# Mutating a minibinder against a DUF4365 domain-containing protein

The binder covered a surface of its target, a DUF4365 domain-containing protein from Pseudomonadota, built largely from β-strands. Aromatic and other nonpolar side chains lay there among many arginines and lysines. The 70-residue starting design met this surface mainly through its first strand, first helix and third helix.

Target sequence: MTLPAHKTTDGAAAARYAAGLLGVATCAETTATTMAEDAGKVDVKFSFRHIVATGKLITAHAQVKAGPSYRRDSSNTQFLTLRIDKATLQALSGTGMPGLVIWVPPPPMDRLYWYATDPRRPLRTPAKVRRTQYLRPSLRYDLSRLYDYASWSRRYTKQTVAALSSAQVMPRAKEAYKALKAQQWHNPLVGPLQITRFAWRHITRRSKSVARRTMSLRILPYLKAFLASPPDRYTSNFVGLKANGSITTETRYLMCWYRQALTVDGESHSLLVRIREEITYPTEWAKRPLSDTEVQQVATLAAWWCKRDK

Starting binder: MDFIVASVGSENPADTLQFILEVLEFLAEDGELGDDSREMRSALRRLARSSRGYSEAELEAKLDDILDAY

This is the structural model for those sequences.
Amino acid sequence: MTLPAHKTTDGAAAARYAAGLLGVATCAETTATTMAEDAGKVDVKFSFRHIVATGKLITAHAQVKAGPSYRRDSSNTQFLTLRIDKATLQALSGTGMPGLVIWVPPPPMDRLYWYATDPRRPLRTPAKVRRTQYLRPSLRYDLSRLYDYASWSRRYTKQTVAALSSAQVMPRAKEAYKALKAQQWHNPLVGPLQITRFAWRHITRRSKSVARRTMSLRILPYLKAFLASPPDRYTSNFVGLKANGSITTETRYLMCWYRQALTVDGESHSLLVRIREEITYPTEWAKRPLSDTEVQQVATLAAWWCKRDK
Amino acid sequence: MDFIVASVGSENPADTLQFILEVLEFLAEDGELGDDSREMRSALRRLARSSRGYSEAELEAKLDDILDAY
């Protein structure tokens, strides 16, 4: 849903609109706004509950930029290029917390785009924002992960993968997967992690190369050493939105990378684990206050494989 | 393709390139990438083959250029 666009270039009104939507999208417990002398700029301080850590409150900072002057043309139709001065990015990054820039485009104003600073990366200007990276109730998940990631440490131990005859690979994999499905899992990116036939069907699909399929089955018994541990690196890949009546389902895939996780045939390998995340929320989420119980998330193991290090 | 990349500790652009290629090749094998990713994947593979000739700063810049262009 899109709120009616402002007919004027009144930056203060656009900024208040954006601050309100940010509060709704994150189910924020508090928001505070401060107007800068330049009417196209508003600072927003807001707090919201972490998606995984029960009782943990995150305080974050956003700067709202309104109007066409903040956009540069881009040859890539999948990105927007935003003019965000280096001082702004530096100020937002300097706290060790993720900061946000929210761009409010001119009317029709149907999508408000966000860009998050990452304290671990060099500052970049102009900022590149995918056209799919706009305010939705999924934002709280992204921010919680960015907030946590600054403090993660490696907590897994390298596993030595047993050599198996070809005849033993599938029986051992089936036994291990049954054991994984029988346990409840808590993953630091997503919280509860469901293990169903979904990943098994994916890994055993005949369209996969035999070598890749065999290796994924061979390493499967060792997944238990990693699923509850923070990865060294992750991505979040947007897939799409599907509306079914009053409920929208947002689908994304998370890819987790565990470096130097496995020794296979005497050689060090990284483990990659893919998680499907489905976040549901009211289609009309922006029209009224949103309860955090109206935003639901299901995370399901989707795939895994390994790659020789180096 | 939308990436939000986070890591523990210092970022190494060679590791980032390897990670991105592994993710993209996995998705392509599954049929989950459209034809519009083909040029980006080819550019990334070319960069990986020549990466030993670049400093970390040069490699990071070239990686960013490819990701921004595609």

Nothing was measured in an assay: all structures and effects on binding were computed. Each mutant was made from the best design so far, the incumbent, and compared with it. Mutations always refer to the binder.

## 1. V8H

V8, on the binder's first strand, rested against target Y149 and W152. When introduced into this binder, V8H had no appreciable effect on predicted binding, and the starting design stayed. Histidine kept the contact with W152 but lost Y149, apparently offering no advantage over valine.

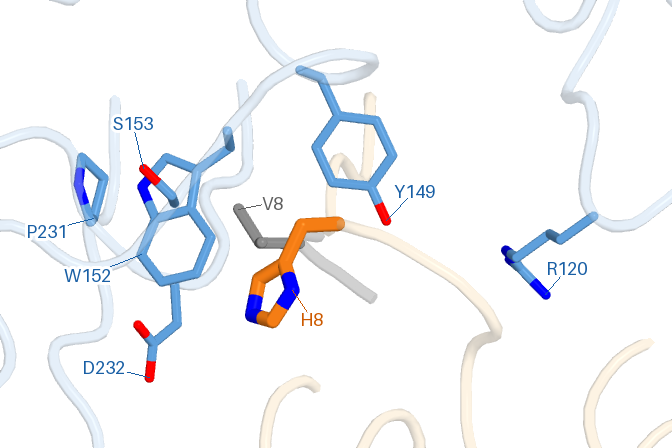
V8H, with the old side chain in gray, the new one in orange, and target residues including Y149 and W152 in blue. Only one of the repeated predictions is pictured each time, with dashes for its possible hydrogen bonds; the description keeps to bonds found in a majority of the models.

## 2. D68Q

In the binder's third helix, D68 touched target K128 and made a backbone hydrogen bond to target N76. In predicted standing, D68Q matched the incumbent and was set aside. Glutamine lay against target F79 and K128 without the hydrogen bond, which suggested an even trade.

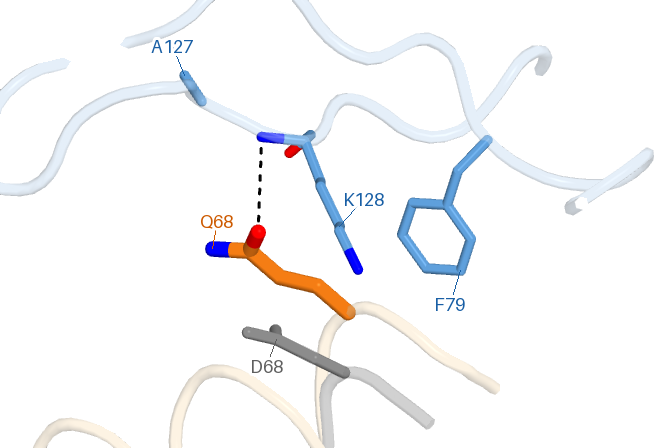
D68Q beside target F79, A127 and K128.

## 3. V8R+F26Y

Binder V8 touched target Y149 and W152, while F26, in the first helix, sat against target R212, M255, R274, A303 and W305. With V8R+F26Y, predicted binding improved, and this mutant became the incumbent.

Arginine kept valine's aromatic neighbors, formed a salt bridge with target D232 and hydrogen-bonded to the backbone of target S153 and P231, although it approached the like-charged target R154. Tyrosine gave up M255 and R274 but hydrogen-bonded to target H202 and K208. Both mutations added polar bonds while retaining some packing, a plausible source of the gain, but neither was tested alone.

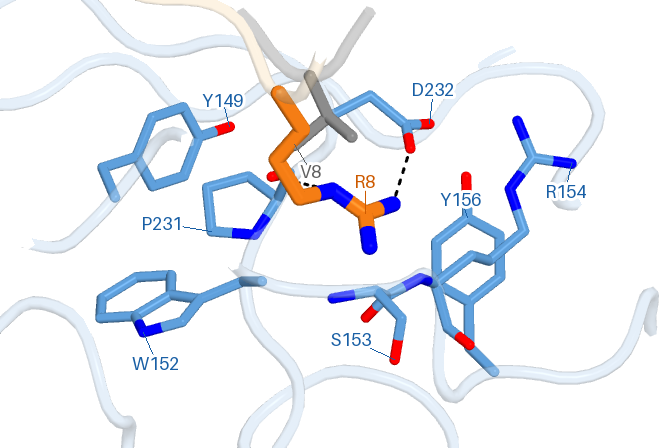
V8R among target Y149, W152, S153, R154 and D232.

## 4. R8K+L67M

Binder R8 reached from target Y149 and W152 to D232, whereas L67, in the third helix, had no lasting contact with the target. The R8K+L67M mutant was predicted to engage the target about as strongly as the incumbent did, and was not kept. Lysine preserved the aromatic contacts and the salt bridge, so it probably stood in for arginine. Methionine, like leucine, found no steady partner.

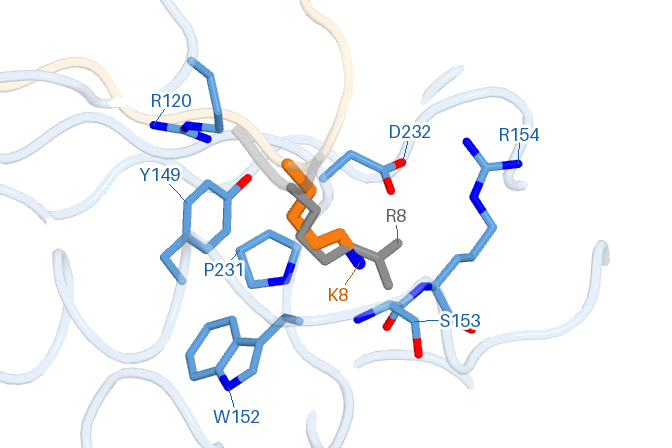
R8K with target Y149, W152, S153 and D232.

## 5. D68E

In this incumbent, binder D68 leaned on target K128. It seemed from the model that the D68E mutant bound about as strongly, so aspartate stayed. The longer glutamate added contact with target F79 and a salt bridge to target R124. Elsewhere, binder D30 lost its bridge to target R205, which may have offset these additions.

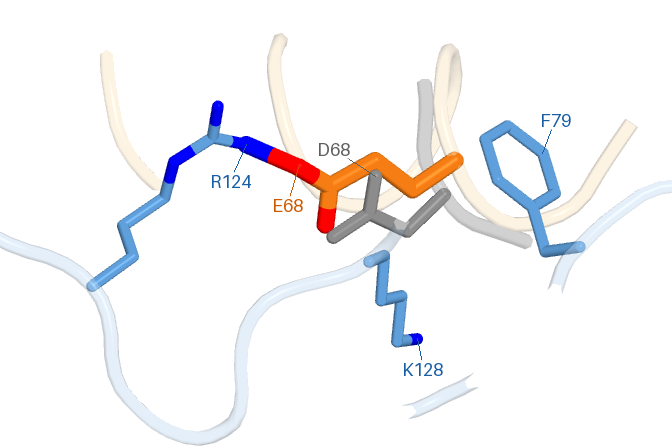
D68E near target F79, R124 and K128.

## 6. D30E

D30, in the binder's first helix, hydrogen-bonded to target H202 and formed salt bridges with target R205 and K208. For D30E, the model expected binding to rise, and the mutation was carried forward.

Glutamate had the same partners, while binder Y26 gained packing against target M255 and R274. Perhaps the extra methylene let the acid reach its partners while the helix settled more comfortably. A mutation's effects can appear at a neighboring residue.

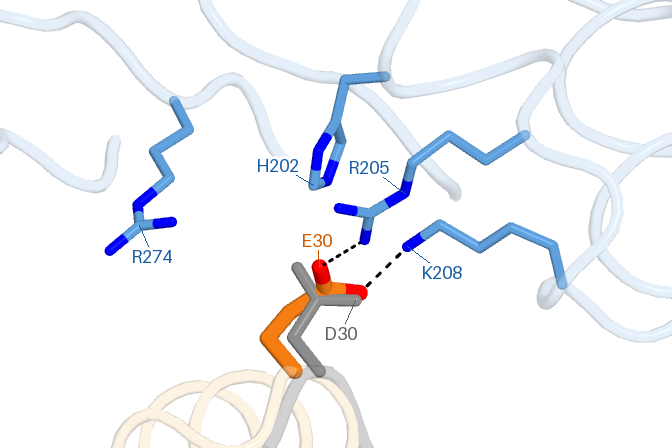
D30E with target H202, R205, K208 and R274.

## 7. R8I+E22S

In the new incumbent's structure, binder R8 touched only target Y149 and W152. E22, in the first helix, lay against target L272 and K307 and hydrogen-bonded to target W305. Introducing R8I+E22S left predicted binding about the same, and the incumbent stood.

Isoleucine kept both aromatic contacts and also met target P230 and D232. Serine retained only L272, but binder E25 formed a salt bridge with K307, possibly compensating.

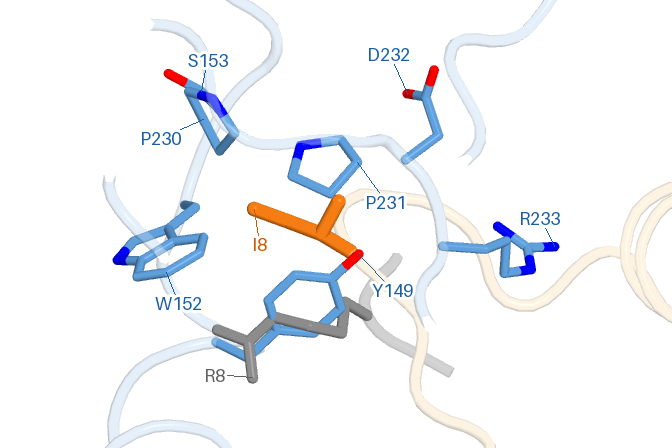
R8I among target Y149, W152, P230 and D232.

## 8. F19Q+Y26L

F19, in the binder's first helix, nestled among target R233, Y234, T235, M255, W257 and L272. Binder Y26 hydrogen-bonded to target H202 and touched target M255, R274 and W305. In the predictions, F19Q+Y26L fell far below the incumbent and was discarded.

The model could not place this mutant reliably, so its contacts could not be read. Removing both aromatic rings probably stripped the helix of important packing, although the damage could not be assigned to either mutation.

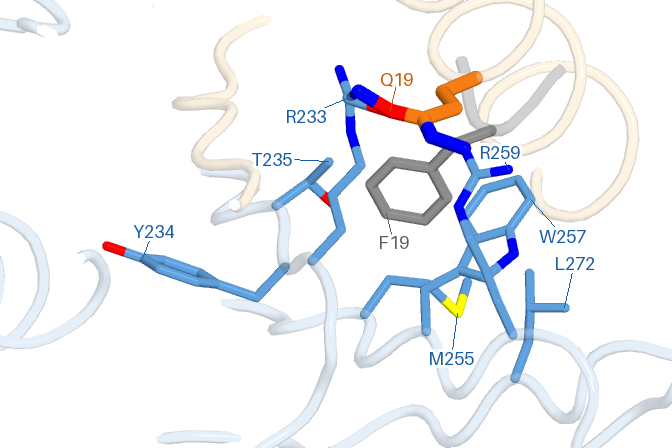
F19Q with target Y234, M255, W257 and L272.

## 9. S7D+D64Q

S7, on the binder's strand, hydrogen-bonded to target R233, and D64, in the third helix, formed a salt bridge with target R124. As for S7D+D64Q, computed binding was essentially unaffected, and neither mutation was kept.

Aspartate formed salt bridges with target R120, R121 and R233, while glutamine touched R124 without the charge pairing. The changes may have canceled, or the new bridges may have been worth little, since charged groups must shed water to pair.

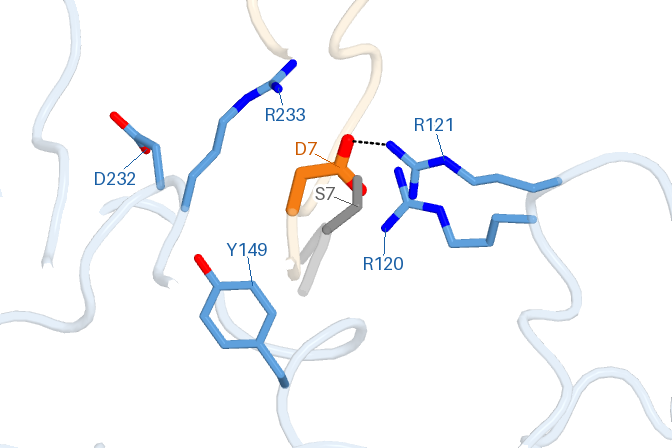
S7D beside target R120, R121 and R233.

## 10. A6G+E11N

A6, on the binder's strand, both touched target Y234 and paired with its backbone. E11, in the following loop, formed a salt bridge with target R121. The A6G+E11N mutant was modeled as engaging the target more strongly than the incumbent did, and replaced it.

Glycine kept only the backbone pairing, and asparagine lay against target R120 and R121. Binder S7 and G9 gained hydrogen bonds to R120. Together, the mutations may have let this stretch of chain fit more closely, outweighing the lost salt bridge.

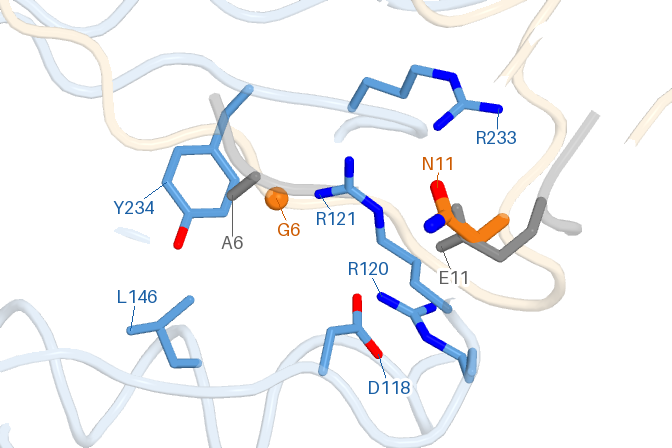
A6G+E11N with target R120, R121, R233 and Y234.

## 11. M1I+I4R+D15L

Binder M1 made backbone hydrogen bonds to target Q78 and R130. I4, on the strand, touched target W114 and D142 and paired with the backbone of target S236. D15, in the first helix, touched target W257 and formed salt bridges with target R233 and R259. The prediction suggested that M1I+I4R+D15L bound more strongly, making it the new incumbent.

Binder I1 kept the R130 bond and met target N237. R4 retained W114 and the backbone pairing, adding a salt bridge to D142 and a hydrogen bond to target Q133, despite the nearby positive charge of target R252. L15 lay against R233, W257 and R259, a reminder that arginine also offers nonpolar surface. Any of these changes could have contributed.

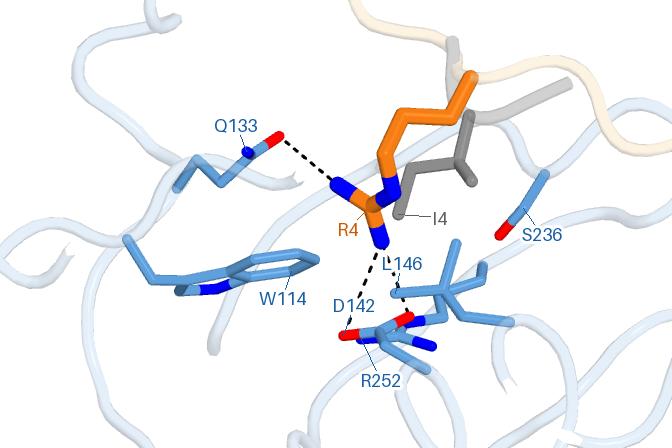
I4R among target W114, Q133, D142 and R252.

## 12. N12D

N12, in the loop before the binder's first helix, made a backbone hydrogen bond to target R233. For N12D, the model expected binding to hold, and asparagine stayed. Aspartate made the same bond and no salt bridge, so the side chain's charge probably mattered little.

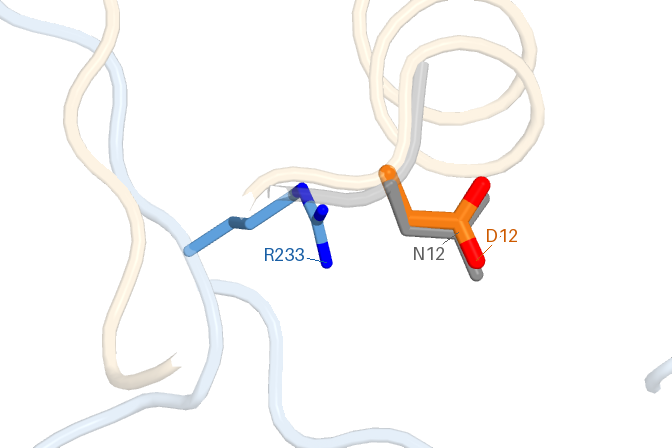
N12D next to target R233.

## 13. F19W+E60S

Binder F19 still occupied its site among target R233, Y234, T235, M255, W257 and L272, while E60, in the third helix, formed a salt bridge with target R121. Once introduced, F19W+E60S severely impaired predicted binding and was rejected.

Tryptophan lost M255 and L272, and binder L15 lost R233. Serine only grazed target R121 and P122. The larger ring may have fitted poorly in a site that suited phenylalanine, though the missing salt bridge could also have contributed.

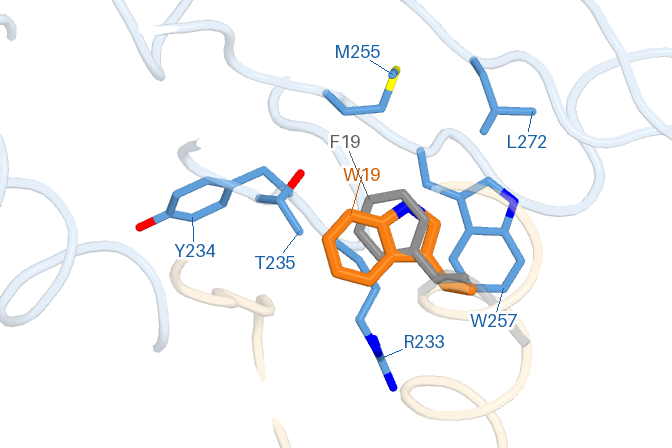
F19W with target R233, M255, W257 and L272.

## 14. F3L+Q18E+A61D

On the binder's strand, F3 touched target T235 and N237. Q18, in the first helix, rested on target W257, and A61, in the third, just brushed target R124. Set against the incumbent, F3L+Q18E+A61D came out level in the predictions and was not adopted.

Leucine kept only N237, glutamate added contact with target K310, and aspartate formed a salt bridge with R124. Small gains may have balanced the reduced packing.

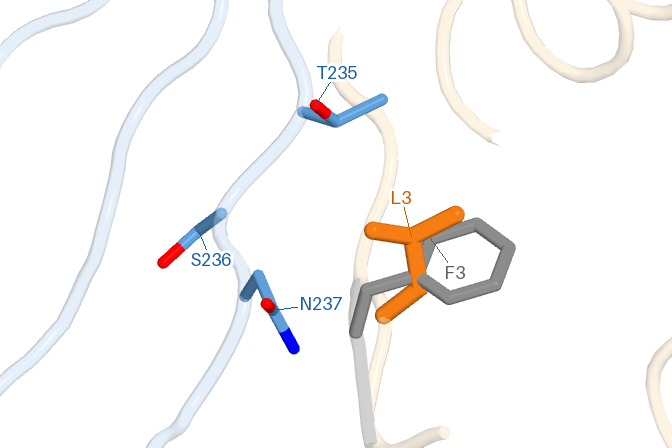
F3L beside target T235, S236 and N237.

## 15. S7A+D64E

Binder S7 touched target R233 and made a backbone hydrogen bond to target R120. Binder D64 formed a salt bridge with target R121 and touched target R124. In the case of S7A+D64E, predicted binding was about the same, and the incumbent remained. Both replacements reproduced those contacts, suggesting that neither the serine hydroxyl nor the acid's exact length was critical.

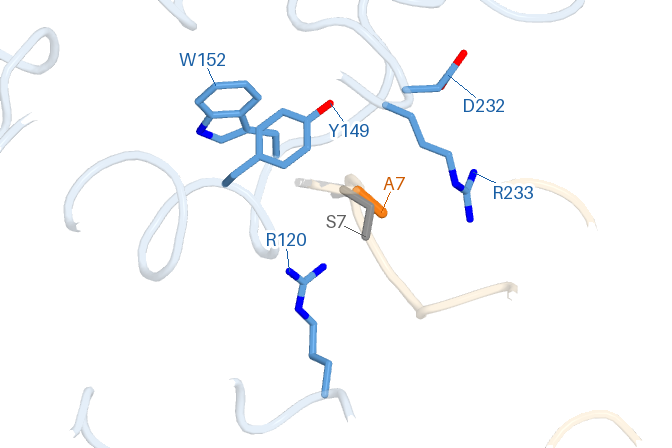
S7A near target R120, D232 and R233.

## 16. E30T

Binder E30 hydrogen-bonded to target H202 and formed a salt bridge with target K208. The E30T mutant was predicted to engage the target about as strongly as the incumbent did, and glutamate was retained.

Threonine made only glancing contact with H202, so the contacts did not explain the tie. The earlier benefit of D30E may have owed more to removing aspartate than to any bond made by glutamate.

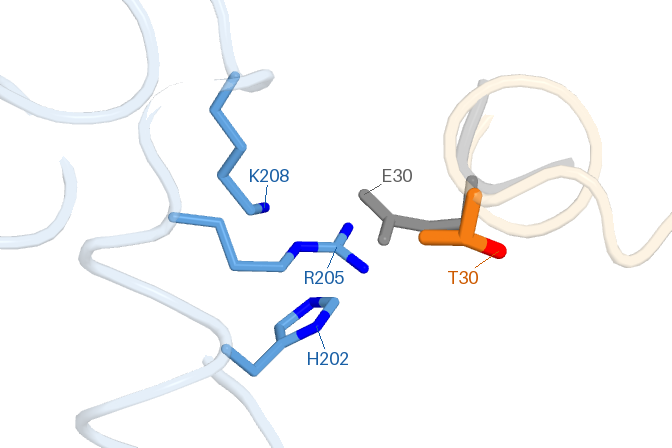
E30T with target H202, R205 and K208.

## The resulting design

The best design was mutant 11, which carried M1I+I4R+A6G+V8R+E11N+D15L+F26Y+D30E. It was predicted to bind far better than the starting design, with a confidently modeled interface.

Final binder: IDFRVGSRGSNNPALTLQFILEVLEYLAEEGELGDDSREMRSALRRLARSSRGYSEAELEAKLDDILDAY

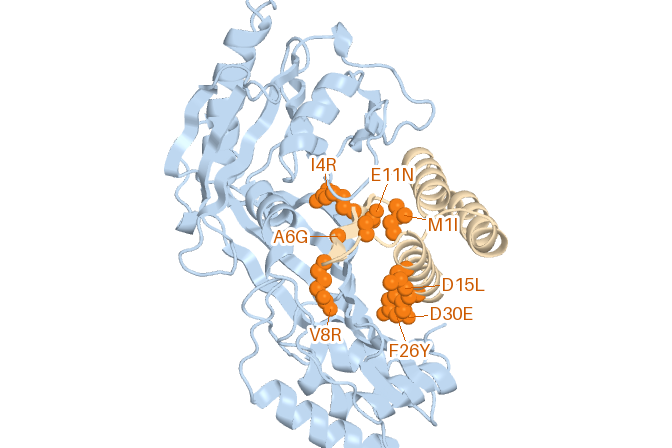
The whole final complex, with the target in pale blue, the binder in pale orange and side chains that differ from the start as orange spheres.

## What this target wants from a binder

On the binder's first helix, the predictions favored phenylalanine at 19, against target M255, W257 and L272, and tyrosine at 26, reaching target H202 and W305. Leucine at 15 belonged to a favored combination. At 30, glutamate beat aspartate, but threonine later did about as well.

Along the binder's strand, they favored backbone pairing with target D232, Y234, S236 and F238. Arginine at 4, facing target D142, and glycine at 6 with asparagine at 11 arrived in favored combinations, so their individual worth remained unresolved. Position 8 accepted arginine, lysine or isoleucine against target W152.

The binder's third helix presented acids to target R121 and R124, yet mutants with extra salt bridges to these arginines brought no predicted gain. The clearest changes to avoid were F19Q+Y26L and F19W+E60S. Neither isolated position 19, but both large predicted losses involved replacing its phenylalanine.